# Designing a minibinder for a bacterial [ribosomal protein bS18]-alanine N-acetyltransferase

The target acetyltransferase: MNEISIREMRPQDLYQVLYIEKRSFPTPWTRMMFLYELHSPISFAYVATEEKEIWGYIVYRLVAQEVHIMNLAVHPERRRCGIGTALLEFCFEQSLRRGAVLFLLEVRESNEAAINLYRKMGFTPSAIRRNYYRDRGEDAIVMKLLWGDRIYGG

The starting binder, 88 residues long: MDDDDDDDDDDDDDEATEEELLEMLARASELILSSTNPDRLALVDYYTKDGAIYIDFLTIDFEGGEERHRVRARRNGDDFEFFPERLD

Predicted starting complex, target first:
């Protein structure tokens, strides 16, 4: 049925990734920004696919025990179908195997849908970066997740 | 008089290929990493002005302090030169 697979992002995916990117963010990443991350040894990029169609993606960095989620987007036509959750859970699973204990991200304070997803996944606000998004002078909320807090109550 | 003086020149030499641009971004990031040793580094943006590429980075130190950095990159023959800029 609607089976979503998650696999490594490849340069040939970028036409579909950029389609989503341009419809997801006021200041979308360029093709070269994606390629830069694809060639970085500390960066990880994955796409969520159904057959040959890309419905979402995540890009993150892992340094020491910290993951910085740099980009996460879901195709407008498939939002609220659990794809963002699946991409985040995949990121958690892969990063924990590599020794991660802390996950961090920045999100536009106006992006209520993303903030709600991140809270649902266990992220909490930790700081505000004033005027982080220069297109409109919009603040970023820094959100973090210390892994023990999410599943610790076992 | 012939109109073709420009046709057989290597006009494409003025435009960076994808591979060249990727190399410039990577080498600029290495300069910032080696000089600042941050907890995190992010590529924020890049743009072209006056035949040079300006590459902006954000670093975050281990105490959460943020700094913005700019590297100007330009072609010099078959290679590129990189000029970090001091930003406050």
């Amino acid at each position: 049925m609607n089976e979503i697979s998650i696999r490594e992002m490849r340069p040939q995916d970028l036409y579909q990734v950029l389609y989503i990117e341009k419809r997801s963010f006021p200041t979308p990443w360029t093709r070269m920004m994606f390629l830069y991350e694809l060639h970085s040894p500390i960066s990880f990029a994955y796409v969520a696919t159904e057959e040959k169609e890309i419905w979402g993606y995540i890009v993150y960095r892992l340094v020491a025990q910290e993951v910085h989620i740099m980009n996460l987007a879901v195709h407008p036509e498939r939002r609220r179908c659990g794809i963002g959750t699946a991409l985040l859970e995949f990121c958690f699973e892969q990063s924990l195997r590599r020794g991660a204990v802390l996950f961090l991200l920045e999100v536009r304070e106006s992006n209520e849908a993303a903030i709600n997803l991140y809270r649902k996944m266990g992220f909490t606000p930790s700081a505000i970066r004033r005027n982080y998004y220069r297109d409109r002078g919009e603040d970023a909320i820094v959100m973090k997740l210390l892994w023990g807090d999410r599943i610790y109550g076992g | 008089m012939d109109d073709d003086d420009d046709d057989d020149d290597d006009d494409d030499d003025d435009e960076a290929t994808e591979e060249e641009l990727l190399e410039m971004l990577a080498r600029a990031s290495e300069l910032i990493l080696s000089s600042t040793n941050p907890d995190r580094l992010a590529l924020v943006d890049y743009y072209t002005k006056d035949g040079a590429i300006y590459i902006d980075f954000l670093t975050i130190d281990f105490e959460g302090g943020e700094e913005r950095h700019r590297v100007r990159a330009r072609r010099n023959g078959d290679d590129f030169e990189f000029f970090p800029e001091r930003l406050d």

Every structure here, and every verdict on whether a change helps, hurts or preserves binding, is computed rather than measured.

## 1. L25Q and I60V

L25Q, in the binder's first helix, and I60V, in its second strand, are together predicted to be unfavorable for binding. Neither this candidate nor the starting design settles into a reliable pose, so there are no contacts to explain the drop. The starting design remains the running best.

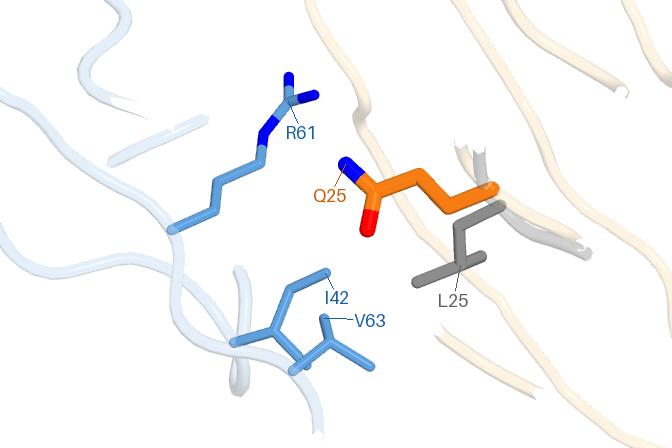
L25Q near target I42, R61 and V63, with the old binder laid onto the new pose; close-ups show the old side chain in gray, the new one in orange and target residues in blue. In every panel, a dashed line is a polar contact in that particular model; the text follows the consensus of the predictions, so the two can differ.

## 2. E18D and A26V

The E18D/A26V variant, with both mutations in the first helix, is predicted to bind far more strongly. A defined pose now appears. Binder D18 forms a salt bridge with target R31 and rests against M32, while binder V26 meets target Y36 and H39.

The shorter acid may place its charge better, and valine offers more nonpolar surface than alanine to the two rings. Either could be responsible, and both carry forward.

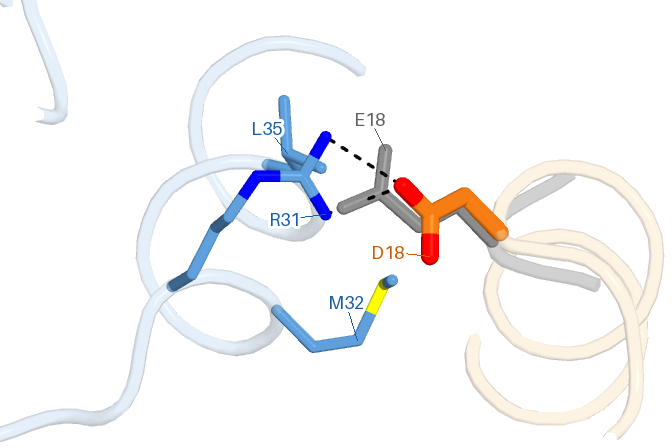
E18D with target R31, M32 and L35.

## 3. E23K and A42D

Following E23K in the helix and A42D in the first strand, the binder is expected to bind much more strongly again. Binder position 23 makes no lasting contact as glutamate or lysine. Position 42 had none as alanine, but its aspartate pairs with target R61, and nearby binder R40 gains a hydrogen bond to target H68.

The new salt bridge is the likeliest explanation, though E23K could help indirectly in such an acidic binder. This candidate becomes the running best.

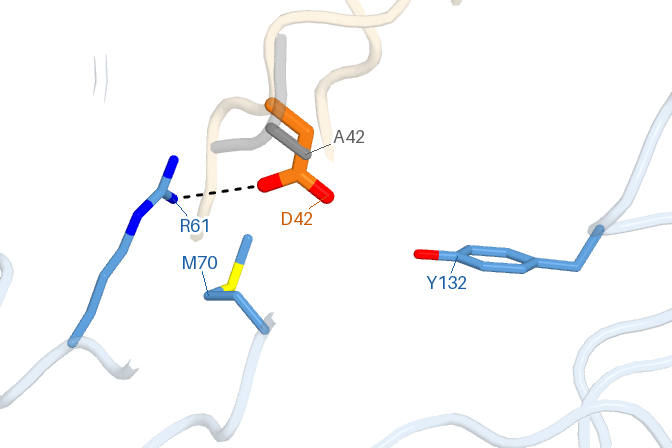
A42D with target R61, M70 and Y132.

## 4. L21Y and D45R

L21Y in the helix and D45R in the first strand are computed to be unfavorable for binding. Binder L21 sat against target M32, which the tyrosine only grazes. Position 45 hardly reaches target M33 with either charge, but its neighbor Y46 loses a hydrogen bond to target T30 and its packing on M33. The pair seems to loosen the fit around the two methionines, and is dropped.

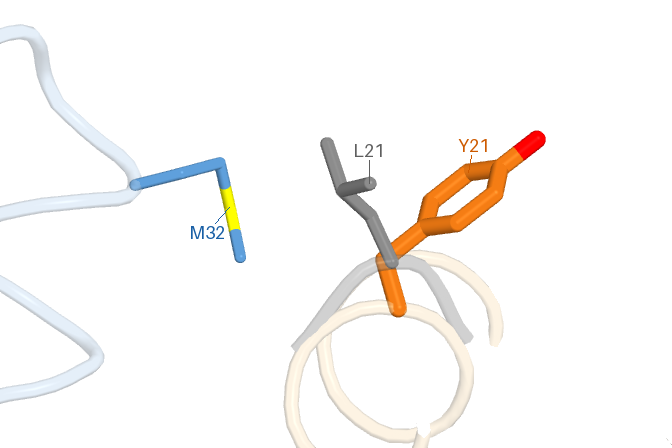
L21Y with target M32.

## 5. D42A, L43D and F57L

The D42A/L43D/F57L variant, altered in the first two strands, is predicted to bind far less strongly. The model can no longer place it reliably.

D42A removes the acid that paired with target R61. L43D puts a charge where leucine lay against target M33 and Y36, a poor setting for a carboxylate. Binder F57 only brushed Y36, so the first two mutations look more suspect. None is kept.

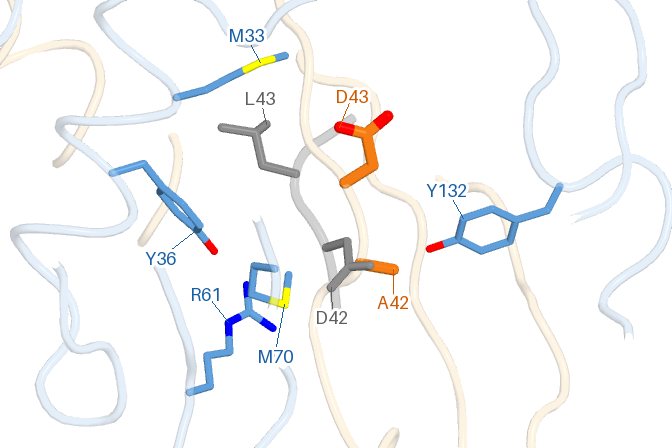
D42A and L43D with target M33, Y36, R61, M70 and Y132, the variant laid onto the earlier design's pose.

## 6. D9N and L58F

With D9N in the acidic N-terminal loop and L58F in the second strand, predicted binding is about as strong as before. Binder position 9 has no steady contact either way. F58 leans on target Y132 as the leucine did, while binder I60 loses touch with target R129. Either hydrophobic side chain appears to serve at 58, and the running best is unchanged.

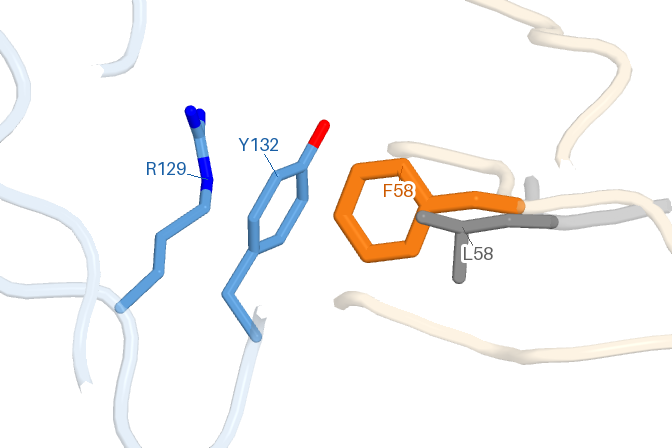
L58F with target R129 and Y132.

## 7. D18L and E66R

D18L in the helix and E66R in the third strand are predicted to be highly unfavorable for binding. Leucine at binder position 18 still touches target M32 but cannot pair with R31. Binder E66 barely reached target R129; the arginine hydrogen-bonds to the backbone of N131 and lies against Y132 and R134, close to the latter's positive charge.

The pose shifts, and although binder D39 finds target R129, the bridge from binder D42 to target R61 breaks. Losing two established salt bridges while bringing like charges together plausibly outweighs the new contacts. Both mutations are discarded.

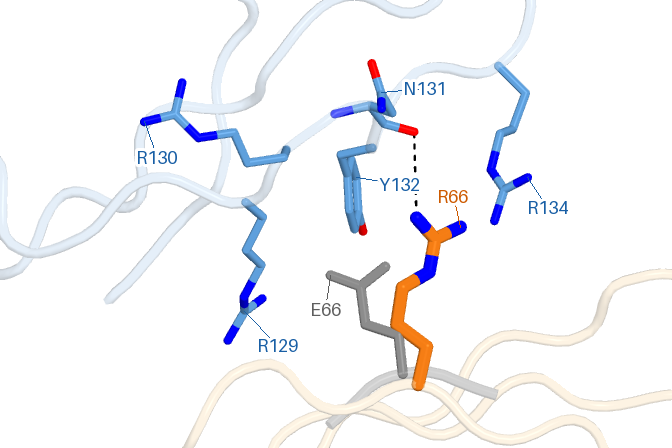
E66R with target R129, R130, N131, Y132 and R134.

## 8. L21K, R40T and F57S

The L21K/R40T/F57S variant is expected to bind much less strongly, and it has no dependable pose. In the running best, binder R40 reaches from the first strand to form a salt bridge with target E106 and hydrogen bonds with H68 and Y132. Threonine is too short and lacks the charge to replace it.

Binder L21 and F57 also become polar, giving up hydrophobic surface by target M32 and Y36. The blame cannot be divided, and the candidate is set aside.

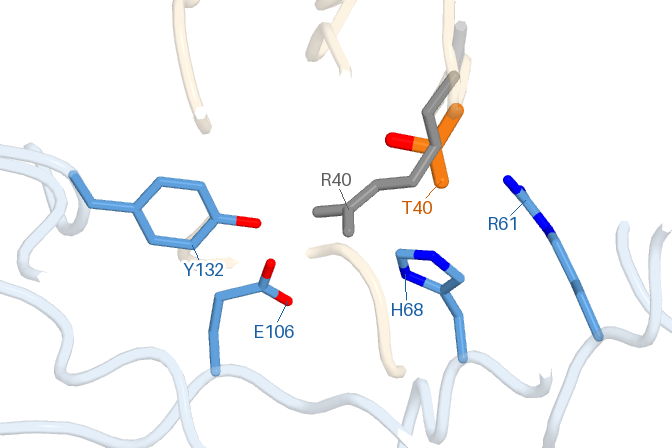
R40T with target R61, H68, E106 and Y132, the variant laid onto the earlier design's pose.

## 9. V26I, D39Y and E66Q

Following V26I, D39Y and E66Q, the binder is predicted to bind more strongly. Binder I26 covers target Y36 and H39 as valine did. On the first strand, binder D39 had no steady partner, whereas Y39 both packs against and hydrogen-bonds to target E66 and H68. Binder Q66 replaces a glancing contact at target R129 with a hydrogen bond to the backbone of R130.

These neutral polar side chains seem well suited to a surface of mixed charge, more than offsetting a lost contact between binder L22 and target H39. All three mutations enter the running best.

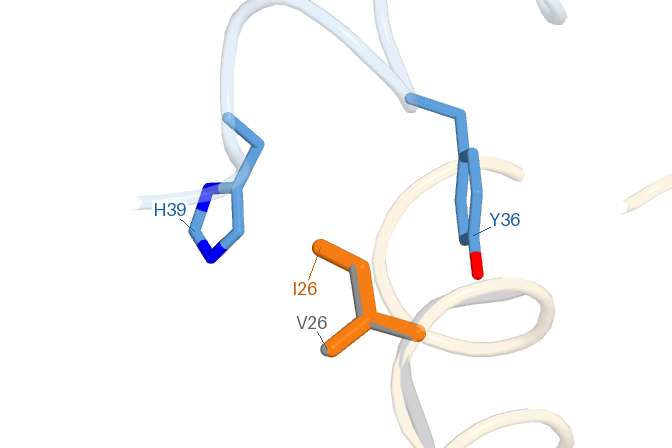
V26I with target Y36 and H39.

## 10. L22A and L25A

L22A and L25A, both in the helix, are together computed to be neutral for binding. Binder L22 touched target M32, L35 and Y36, while A22 touches L35 and H39. Position 25 keeps Y36 but gives up M32, and binder Y46 loses its T30 hydrogen bond and M33 packing.

Small gains may compensate: binder D18 trades target M32 for L35, I26 reaches target S40, and F57 settles against Y36. The helix apparently tolerates smaller side chains here, but the running best keeps its leucines.

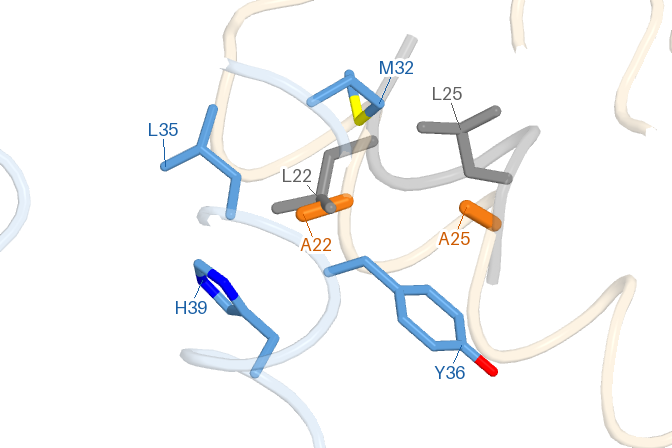
L22A and L25A with target M32, L35, Y36 and H39.

## 11. L43Y and R68N

The L43Y/R68N variant is predicted to bind less strongly. Binder Y43 adds target M32 to the leucine's M33 and Y36 contacts, but binder Y46 loses its hold on T30 and M33, and I26 slips off H39. The larger ring may be displacing its neighbors.

On the third strand, binder R68 hydrogen-bonded to the backbone of target Y132 and lay along R134 despite their like charges; asparagine barely reaches R134. Either mutation could be costly, and neither is kept.

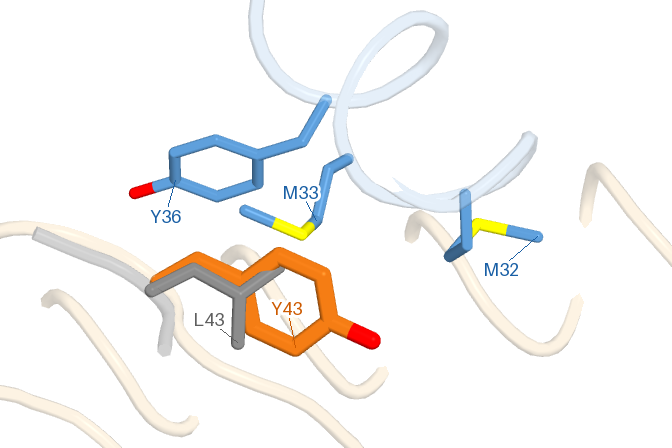
L43Y with target M32, M33 and Y36.

## 12. Y39R, V44F and Y46V

After Y39R, V44F and Y46V, all in the first strand, modelled binding is far weaker. Binder R39 forms a salt bridge with target E66 but gives up the tyrosine's packing and its bond to H68. Position 44 goes from grazing target M33 to packing against R134. Binder V46 barely reaches T30 and M33, where tyrosine hydrogen-bonded and packed, and binder R40 loses its bond to target Y132.

The new contacts seem a poor exchange for two well-seated tyrosines. The running best stands.

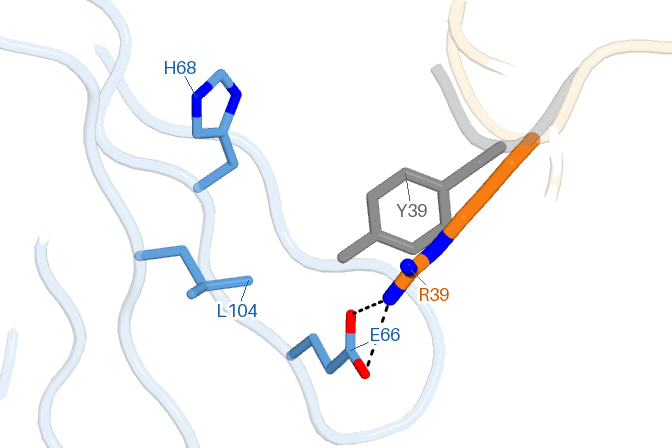
Y39R with target E66, H68 and L104.

## 13. I26L and R68P

I26L and R68P are predicted to be neutral for binding. Binder L26 keeps target Y36 and H39, and L22 gains H39. Proline at binder position 68 gives up all the arginine's contacts, perhaps cheaply because the repulsion from target R134 goes too.

R68 therefore looks dispensable, which points toward L43Y as the problem in candidate 11. The running best stays as it is.

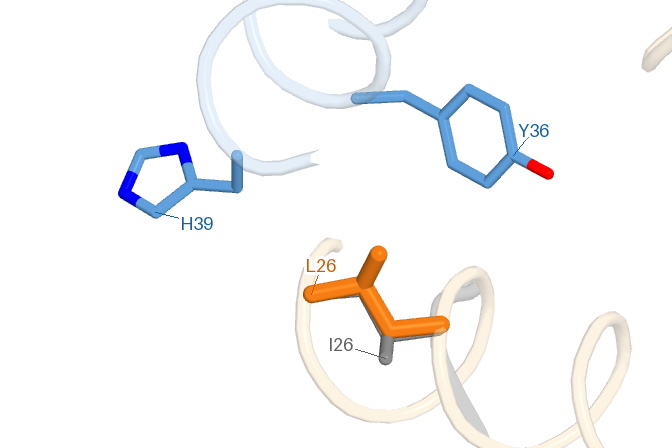
I26L with target Y36 and H39.

## 14. D18A and L58F

The D18A/L58F variant is expected to bind less strongly. Binder A18 has no salt bridge to target R31 and only skims M32. F58 retains target Y132, while binder Q66 swaps its R130 backbone bond for packing on R129.

L58F appeared harmless in candidate 6, on an earlier running best, so the missing acid at 18 is the likelier cause. Both mutations are dropped.

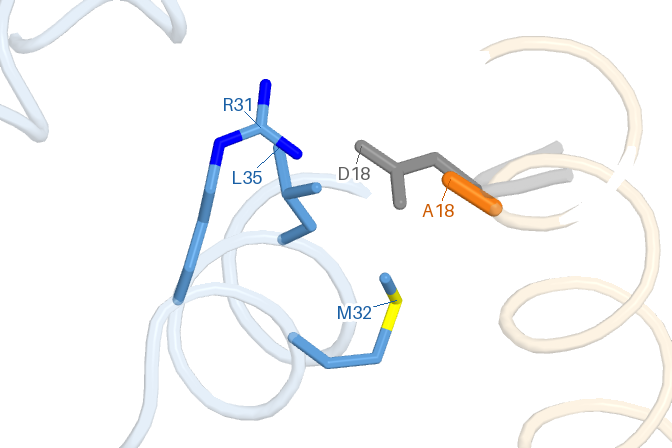
D18A with target R31, M32 and L35.

## 15. D42N, L43Y and L58K

Following D42N, L43Y and L58K, the binder is predicted to bind far more weakly. Binder D42 held target R61 by a salt bridge and Y132 by a hydrogen bond; the similarly sized but uncharged asparagine only brushes them and M70. Binder Y43 again adds M32 as I26 loses H39, and K58 trades packing on Y132 for a bond to its backbone.

The result fits a need for negative charge at 42, although the other two mutations may contribute. None carries forward.

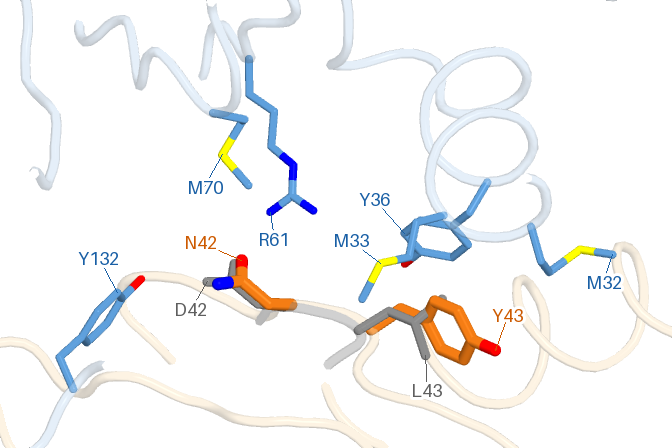
L43Y and D42N with target M32, M33, Y36, R61, M70 and Y132.

## 16. L22A and Y39K

L22A with Y39K is computed to be unfavorable for binding. Binder A22 again touches target L35 and H39 while giving up M32 and Y36. Binder K39 pairs with target E66 but abandons H68. Binder Y46 and R68 also lose their hydrogen bonds to the target.

Since L22A was tolerated alongside L25A, suspicion falls on Y39K. As with arginine, a salt bridge seems not to replace the tyrosine's ring and hydroxyl. The running best is retained.

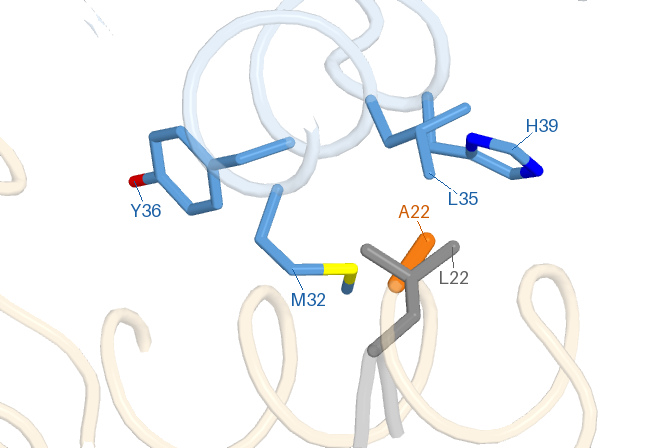
L22A with target M32, L35, Y36 and H39.

## 17. I26V, D56I and D88E

The I26V/D56I/D88E variant is expected to bind about as strongly as the running best. Binder V26 keeps target Y36 and H39, L22 exchanges M32 for H39, and position 56 in the second strand stays out of contact. At the binder's C-terminus, the longer E88 forms a salt bridge with target R134, which aspartate barely reached, yet no clear gain follows.

The candidate is not adopted. Its tolerance of valine suggests that candidate 9 owed its gain mostly to D39Y, E66Q or both.

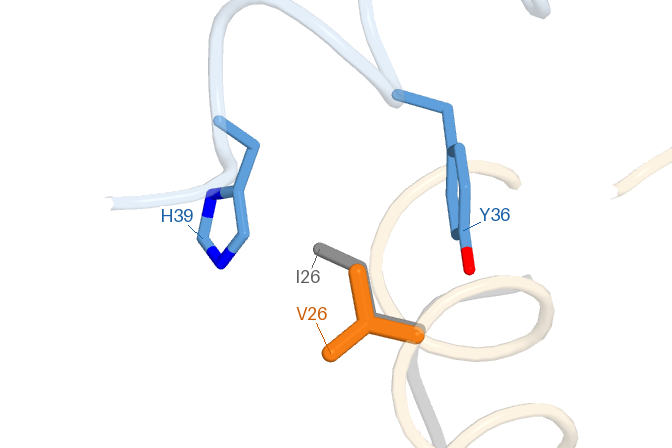
I26V with target Y36 and H39.

## What this target wants

The best design overall is candidate 9, which differs from the start by E18D, E23K, A26I, D39Y, A42D and E66Q. It has a confidently modelled interface and is predicted to bind far more strongly than the starting design.

Its sequence: MDDDDDDDDDDDDDEATDEELLKMLIRASELILSSTNPYRLDLVDYYTKDGAIYIDFLTIDFEGGQERHRVRARRNGDDFEFFPERLD

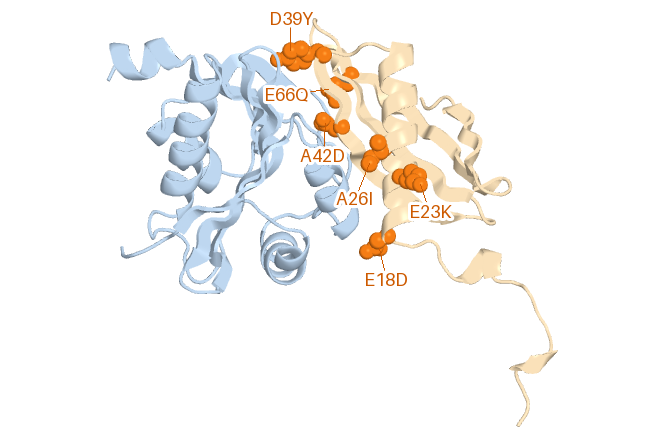
The whole final complex, with the target in pale blue, the binder in pale orange and side chains that differ from the start as orange spheres.

Most evidence comes from combined mutations, so preferences at single positions are inferences. The predictions favor three charged anchors on the binder: aspartate at 18 for target R31, aspartate at 42 for R61, and arginine at 40 for E106, H68 and Y132. Beside them, tyrosine at binder position 39 suits target E66 and H68 better than either positive residue tried. Glutamine at binder position 66 offers the R130 backbone a hydrogen bond without adding charge.

Against the target's helical patch, from M32 to H39, the predictions favor moderately sized nonpolar side chains: leucine at binder positions 21 and 43, and valine, isoleucine or leucine at 26. Binder Y46 covers the edge at target T30 and M33, though its contacts can be lost without a net cost. Binder positions 22 and 25 tolerate alanine together, 58 takes leucine or phenylalanine against target Y132, and 68 appears forgiving.

The predictions argue against neutralizing the anchors, putting charge or a tyrosine at binder positions 21 and 43, or pointing an arginine from 66 toward target R134. A new salt bridge is not enough in itself, especially when it comes at the expense of a well-packed side chain.